The target was a hemerythrin-like metal-binding protein from an unclassified Magnetospirillum.

Target sequence: MPFGGQAMVEIVWQKWFELGNFRIDSEHRVFLDLVMGLNRDFKAGLTPEKQARSLREILKYAEFHFLSEENMMIDIGYPDRQIHTEEHRKLLATLEASIRRLNAGEDILDEFLTFLYEWFCEHTVGVDYRLAQFIAARPG

Starting nanobody binder, numbered sequentially along the chain: QVQLQESGGGLVQAGGSLRLSCAASGSIAGVLFVTWYRQAPGKQREWVATMLKGKYIKYASSVEGRFTLSRDNAKNTVYLQMNSLKPEDTAVYYCNLFLSSKFYWGQGTQVTVSS

This is the structural model for those sequences.
Amino acid sequence: MPFGGQAMVEIVWQKWFELGNFRIDSEHRVFLDLVMGLNRDFKAGLTPEKQARSLREILKYAEFHFLSEENMMIDIGYPDRQIHTEEHRKLLATLEASIRRLNAGEDILDEFLTFLYEWFCEHTVGVDYRLAQFIAARPG
Amino acid sequence: QVQLQESGGGLVQAGGSLRLSCAASGSIAGVLFVTWYRQAPGKQREWVATMLKGKYIKYASSVEGRFTLSRDNAKNTVYLQMNSLKPEDTAVYYCNLFLSSKFYWGQGTQVTVSS
């Protein structure tokens, strides 16, 4: 018998997530909106079918967003591209593993949403901020 | 569960300094981020500064170089050192913590900077 609904993570867009790069900021808002939607649905009573659709959407958007940032990094010759790309690879691997566990019926959605928000916060002020600063400092 | 109490506000002349404190009723060792906001009468709440995991610190451009955010885990307290204060810094200042997947807010402390 499931005992879901406890210890719900609050997921809220913060002003300090804004990095000052329009494309990065726009894509981050979409990503976090997808995560917030899943969190809202979880609080409201999430069916396994809707859970699977939402998780797939999050995974596909993360893949797109990371490719978008990685293409930027290649285009500008970003020195820390490999370090940044490795963070993307690690998250994608974690997302895929977590989605498999959730689809198998494991009760880890609350942990997953908490992880995503915390990862988003750290990734944003860490490697994404450094990328945005590098872009803004470029001559020309 | 966690209660926050800001203190250290008051009236100060332009160019002066104040140190705001935000005392938590429990441990802040697990806080993911600490944020200060401010709100002047009739205006929207404004982000001031954020510390993520005790390492990454960002400031609003209007306060950068003048304000310093810090914390003391042993005292479960967060500080905002405000130097070179200007009349436009006049506001109620709010402490906000993200701890155990939730946001906690203090009641606010008034800072008034006279010209």

All structures and outcomes here came from computed predictions of the interface, and none was tested by experiment.

## Variant 1: Thr35Leu

We begin in the binder's CDR1 with Thr35Leu, which replaced a threonine that only grazed target Trp16. Predicted binding was sharply reduced. No reliable binding pose emerged, so there were no new contacts to inspect, but the larger leucine may have lacked room beside the tryptophan.

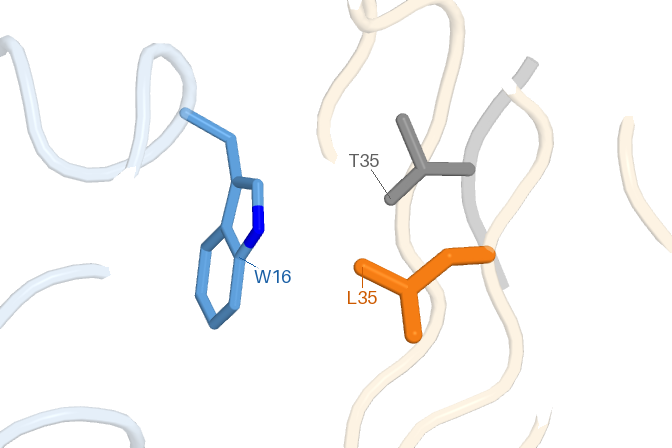
Thr35Leu beside target Trp16, with the old side chain in gray, the new one in orange and the target in blue. Dashes in these pictures mark polar contacts in a single prediction; a bond that most other predictions lack is treated as absent in the text.

## Variant 2: Phe98Met and Phe103Tyr

Two CDR3 edits came together, Phe98Met and Phe103Tyr. Binder Phe98 had rested against target Tyr117, while Phe103 lay along target Glu10, Val12 and Gln14 and hydrogen-bonded to Glu10 through its backbone.

Predicted binding was essentially unchanged, and neither edit was kept. Methionine still reached target Tyr117. The new tyrosine hydrogen-bonded to that residue and the target's Glu10 backbone, but gave up the packing on Val12 and Gln14. Gains and losses may have cancelled.

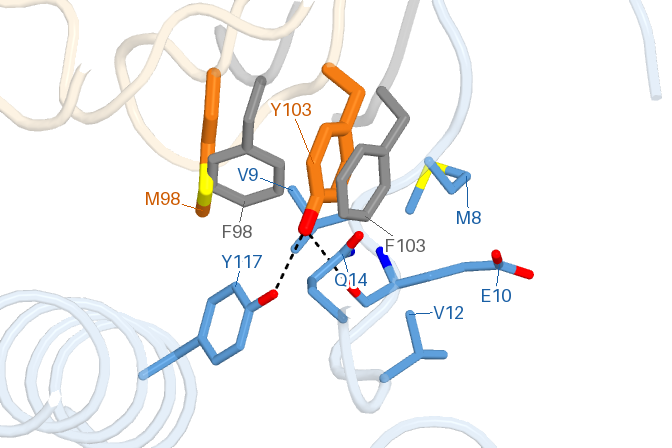
Phe98Met and Phe103Tyr with target Glu10, Val12, Gln14 and Tyr117.

## Variant 3: Phe33Ile

Phe33Ile replaced a CDR1 ring nestled among target Gln14, Trp16, Tyr117 and Cys121. This variant badly underperformed the starting design in silico. Isoleucine retained only Trp16 and Tyr117, the binder shifted, and its Ser101 and Phe103 lost their backbone hydrogen bonds to target Glu10. The broad ring probably helped seat the whole nanobody.

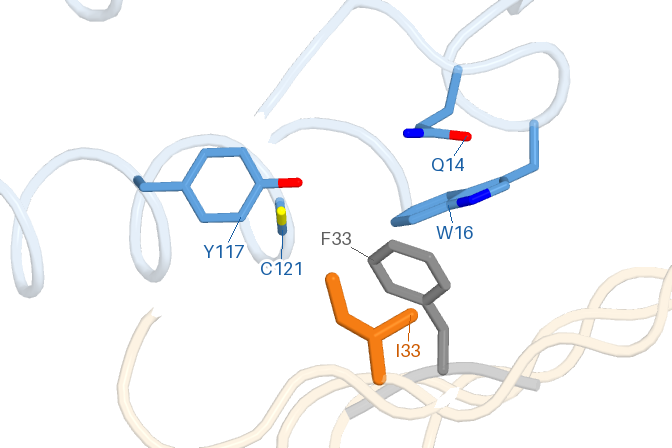
Phe33Ile among target Gln14, Trp16, Tyr117 and Cys121.

## Variant 4: Lys53Leu and Lys58Glu

In CDR2, Lys53Leu replaced a lysine salt-bridged to target Glu122, and Lys58Glu replaced one hydrogen-bonded to the target backbone at Trp16 and Glu18.

The pair was predicted to destabilize the complex severely, and the binder could not be placed with confidence. Removing two positive charges and adding a negative one plausibly suited this acidic surface poorly, although the blame could not be divided between the edits.

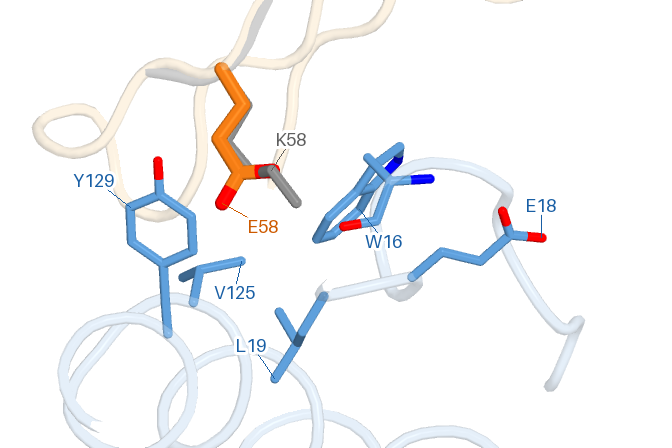
Lys58Glu laid onto the earlier design's pose, near target Trp16, Glu18 and Tyr129.

## Variant 5: Lys58Arg

Lys58Arg changed only the binder lysine that bonded to the backbone of target Trp16 and Glu18. Predicted binding improved, making this the best design so far.

In this model the arginine lay against target Tyr129 in place of those bonds, and binder Lys102 gained contact with target Glu10. Arginine keeps the positive charge and offers a flat group suited to aromatic neighbors, which may have helped in this setting.

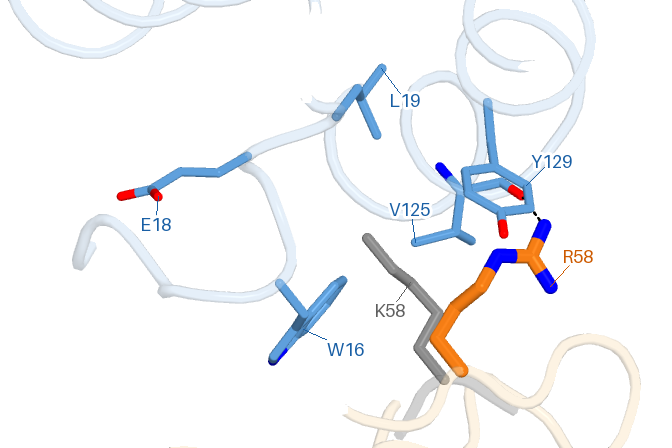
Lys58Arg with target Trp16, Glu18, Val125 and Tyr129.

## Variant 6: Phe103Gln

With Arg58 carried forward, Phe103Gln replaced the CDR3 ring lying across target Glu10, Val12 and Gln14. The edit was expected to help, and it joined the best design so far.

Glutamine kept the backbone hydrogen bond to target Glu10, but the ring's packing disappeared, as did that of binder Lys102. The contacts did not explain the gain, though a polar side chain may have been more comfortable beside the target's glutamate and glutamine.

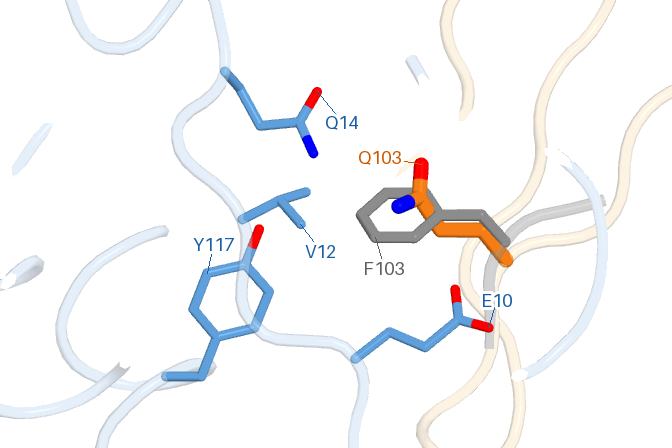
Phe103Gln beside target Glu10, Val12, Gln14 and Tyr117.

## Variant 7: Leu32Lys

Leu32Lys put a positive charge in CDR1, where leucine had leaned on target Glu118. Predicted binding was greatly reduced.

The lysine merely brushed target Glu118 and Glu122. The binder moved, and although its Phe98 picked up target Glu118, its Leu52 left target Cys121 and its Gln103 lost the bond to target Glu10. Useful nonpolar packing had apparently been surrendered with no salt bridge in return.

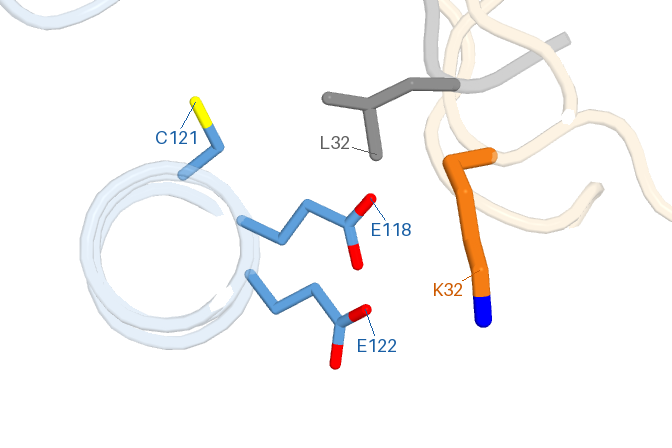
Leu32Lys near target Glu118, Cys121 and Glu122.

## Variant 8: Phe98Leu

Binder Phe98 by now touched both Glu10 and Tyr117 of the target, and Phe98Leu exchanged it for a smaller hydrophobic residue. This was expected to hurt considerably.

Leucine contacted target Val9 instead. Binder Ser101 gained a backbone bond to that valine, but hydrogen bonds from binder Tyr37 to target Gln14 and binder Gln103 to target Glu10 were lost. Reaching target Tyr117, as methionine had done, seemed to matter.

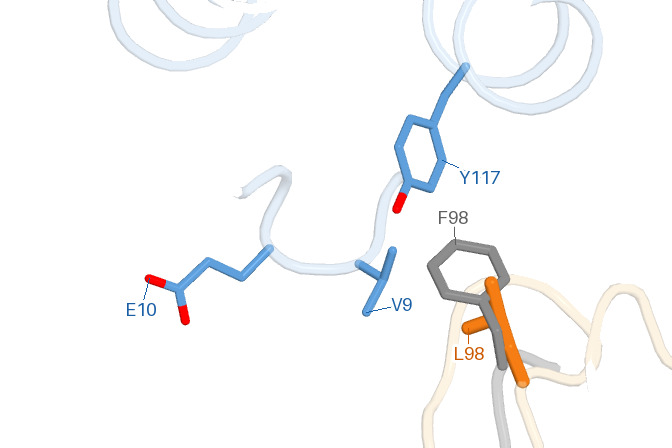
Phe98Leu with target Val9, Glu10 and Tyr117.

## Variant 9: Leu32Arg

Leu32Arg placed a longer positive side chain where the binder's leucine met target Glu118. In silico, it underperformed the best design so far by a wide margin.

Arginine did form salt bridges with target Glu118 and Glu122, and CDR3 gained some packing, but binder Gln103 again lost its bond to target Glu10. The charge pairs probably could not repay the loss of leucine's fit and the cost of pulling charged groups from water.

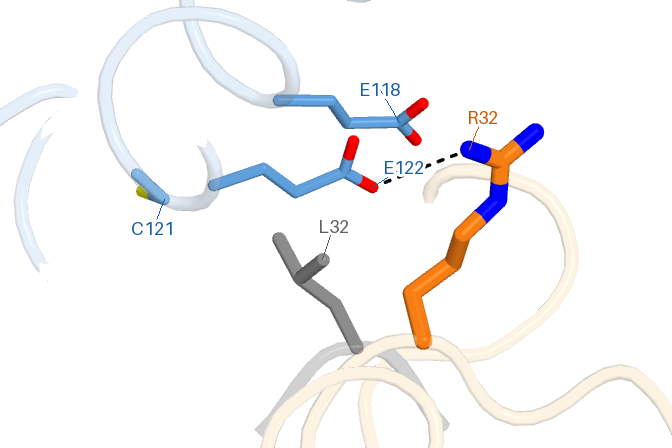
Leu32Arg beside target Glu118, Cys121 and Glu122.

## Variant 10: Lys102Arg

Lys102Arg altered a CDR3 residue that scarcely reached target Glu10. Predicted binding stayed about the same, so the lysine remained. Arginine made only glancing contact with target Met8 and Glu10, suggesting that neither side chain contributed much there.

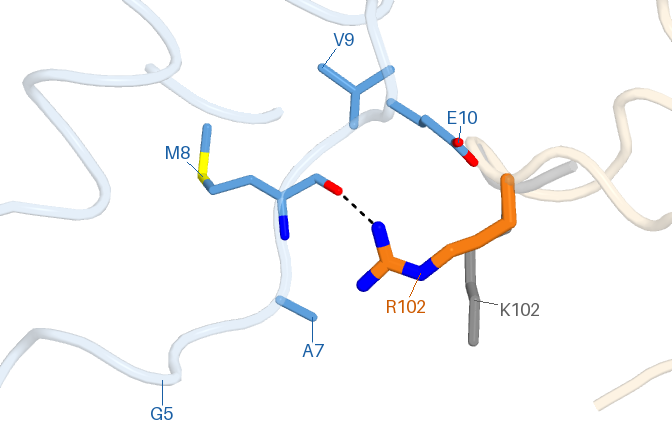
Lys102Arg near target Met8, Val9 and Glu10.

## Variant 11: Leu32Ile

Leu32Ile swapped the binder leucine against target Glu118 for its isomer. The edit was predicted to destabilize the complex and was dropped. Isoleucine touched the same glutamate, so the contacts offered no explanation. Perhaps branching closer to the backbone fitted this loop less well.

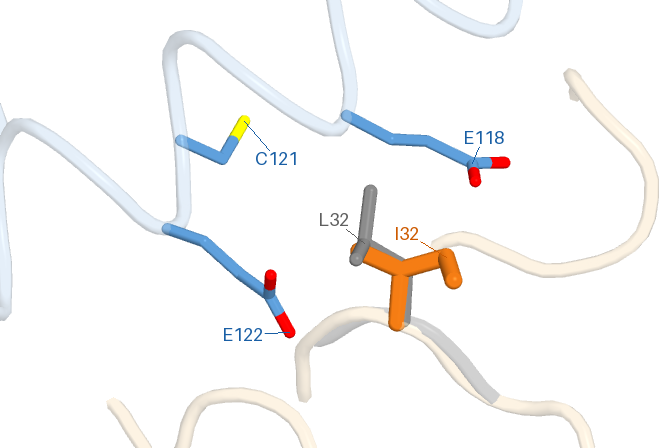
Leu32Ile with target Glu118, Cys121 and Glu122.

## Variant 12: Gly54Ser and Phe98Tyr

Gly54Ser gave a side chain to a CDR2 position with no lasting target contact, while Phe98Tyr added a hydroxyl to the ring against target Glu10 and Tyr117. Together they were predicted to stabilize the complex, and both entered the best design so far.

Ser54 hydrogen-bonded to target Glu122 through both backbone and side chain. Tyr98 preserved the ring's packing and added a hydrogen bond to the target's Glu10 backbone. Binder Leu32 and Leu52 gained contact with target Cys121 and Trp16, respectively, and binder Lys53 switched its salt bridge from target Glu122 to Glu118. Adding hydrogen bonds while keeping the packing likely helped, but neither edit was tested alone.

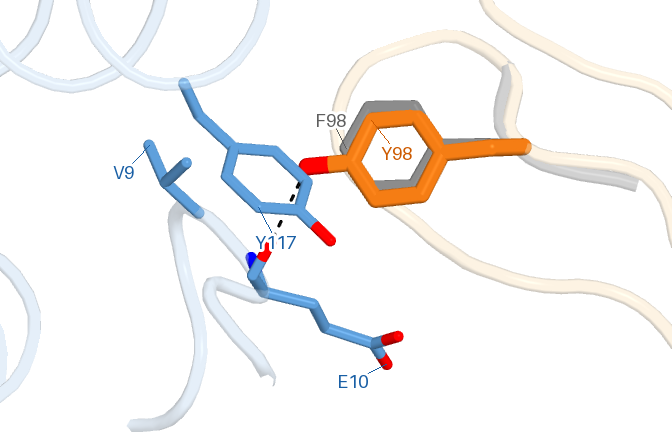
Phe98Tyr with target Val9, Glu10 and Tyr117.

## Variant 13: Leu32Val and Leu52Ile

Leu32Val shortened the binder residue now touching target Tyr117, Glu118 and Cys121, and Leu52Ile reshaped the one among target Trp16, Cys121, Glu122 and Val125. Predicted binding was reduced.

Isoleucine kept the same partners, whereas valine held only Glu118. The pose moved, binder Lys53 returned to target Glu122, and binder Thr50 lost its hydrogen bond to target Trp16. Valine's shorter reach was a plausible cause, though either edit could have contributed.

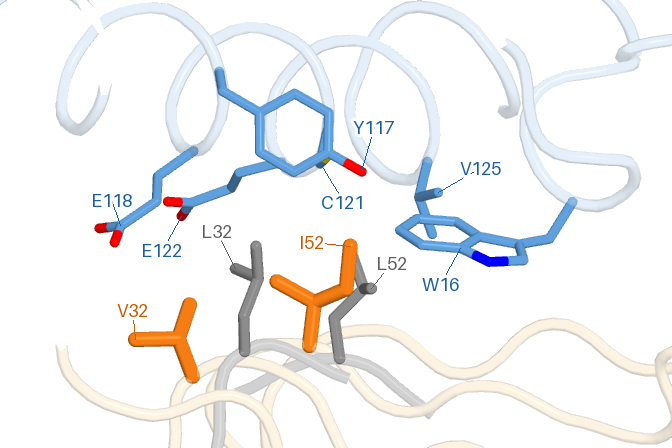
Leu32Val and Leu52Ile among target Trp16, Tyr117, Glu118, Cys121, Glu122 and Val125.

## Variant 14: Arg58Lys

Arg58Lys restored the binder's original lysine. In the best design so far, the arginine bonded to the backbone of target Trp16 and Glu18 and lay against target Val125 and Tyr129.

Predicted binding was virtually unchanged, and arginine stayed. Lysine made the same backbone bonds and also reached Tyr129. Elsewhere, binder Ser101 gained a bond to target Thr114 while binder Gln103 lost some contact with target Glu10. In this background, either positive residue seemed to serve.

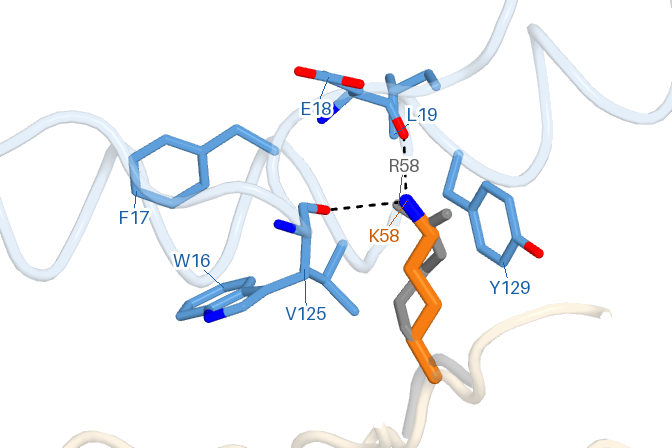
Arg58Lys beside target Trp16, Glu18, Val125 and Tyr129.

## Variant 15: Leu32Tyr

Leu32Tyr introduced an aromatic ring where the binder's leucine met target Tyr117, Glu118 and Cys121. It was expected to hurt a great deal.

Tyrosine hydrogen-bonded to target Glu122 and the Glu118 backbone but left Tyr117 and Cys121. Binder Lys53 lost its salt bridge, and binder Tyr98 its bond to target Glu10. The bulkier residue probably made its own contacts at the expense of others.

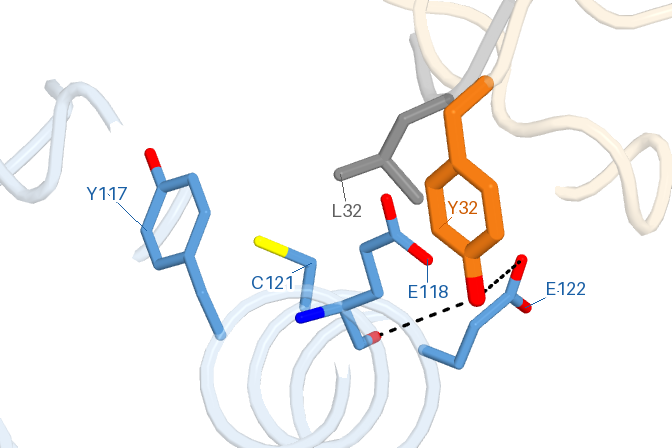
Leu32Tyr with target Tyr117, Glu118, Cys121 and Glu122.

## Variant 16: Leu52Arg

Leu52Arg brought a charge to the CDR2 position surrounded by target Trp16, Cys121, Glu122 and Val125. The variant heavily underperformed in silico and yielded no trustworthy pose. Despite the nearby glutamate, this largely nonpolar patch probably could not accommodate a long, charged side chain.

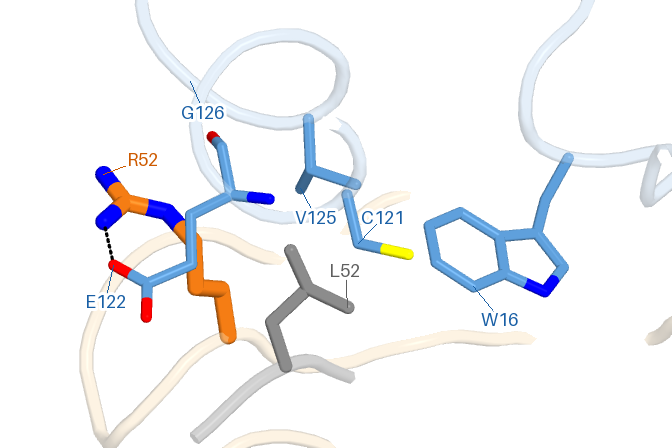
Leu52Arg with target Trp16, Cys121, Glu122 and Val125.

## The final design

The overall best was variant 12, carrying Gly54Ser, Lys58Arg, Phe98Tyr and Phe103Gln. It far outperformed the starting design in silico, and its interface was predicted with confidence.

Final sequence: QVQLQESGGGLVQAGGSLRLSCAASGSIAGVLFVTWYRQAPGKQREWVATMLKSKYIRYASSVEGRFTLSRDNAKNTVYLQMNSLKPEDTAVYYCNLYLSSKQYWGQGTQVTVSS

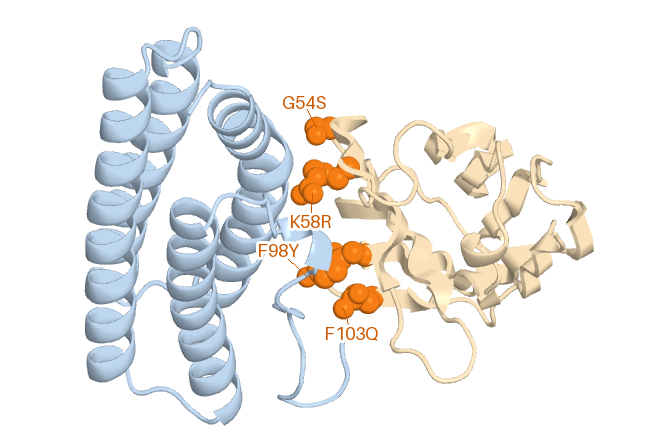
The whole final complex, with the target in pale blue, the binder in pale orange and side chains that differ from the start as orange spheres.

So what did this target want from a binder? The predictions favored a closely fitted hydrophobic center, with binder Leu32, Phe33 and Leu52 against the patch around target Trp16, Tyr117 and Cys121. Every replacement tried at these positions fared worse, even those that added salt bridges or hydrogen bonds. Binder Tyr37, Trp47, Thr50, Tyr56 and Ser101 also made contacts but were never varied.

Around that center, the predictions favored polar partners for an acidic target: lysine retained at binder position 53, arginine or lysine at 58, and glutamine at 103. Position 98 appeared to need a side chain reaching target Tyr117, and did best as tyrosine in combination with serine at 54. The things to avoid, by these predictions, were leucine at 35 or 98, losing both positive charges at 53 and 58, and placing a charge in the hydrophobic center simply because a target glutamate lay nearby.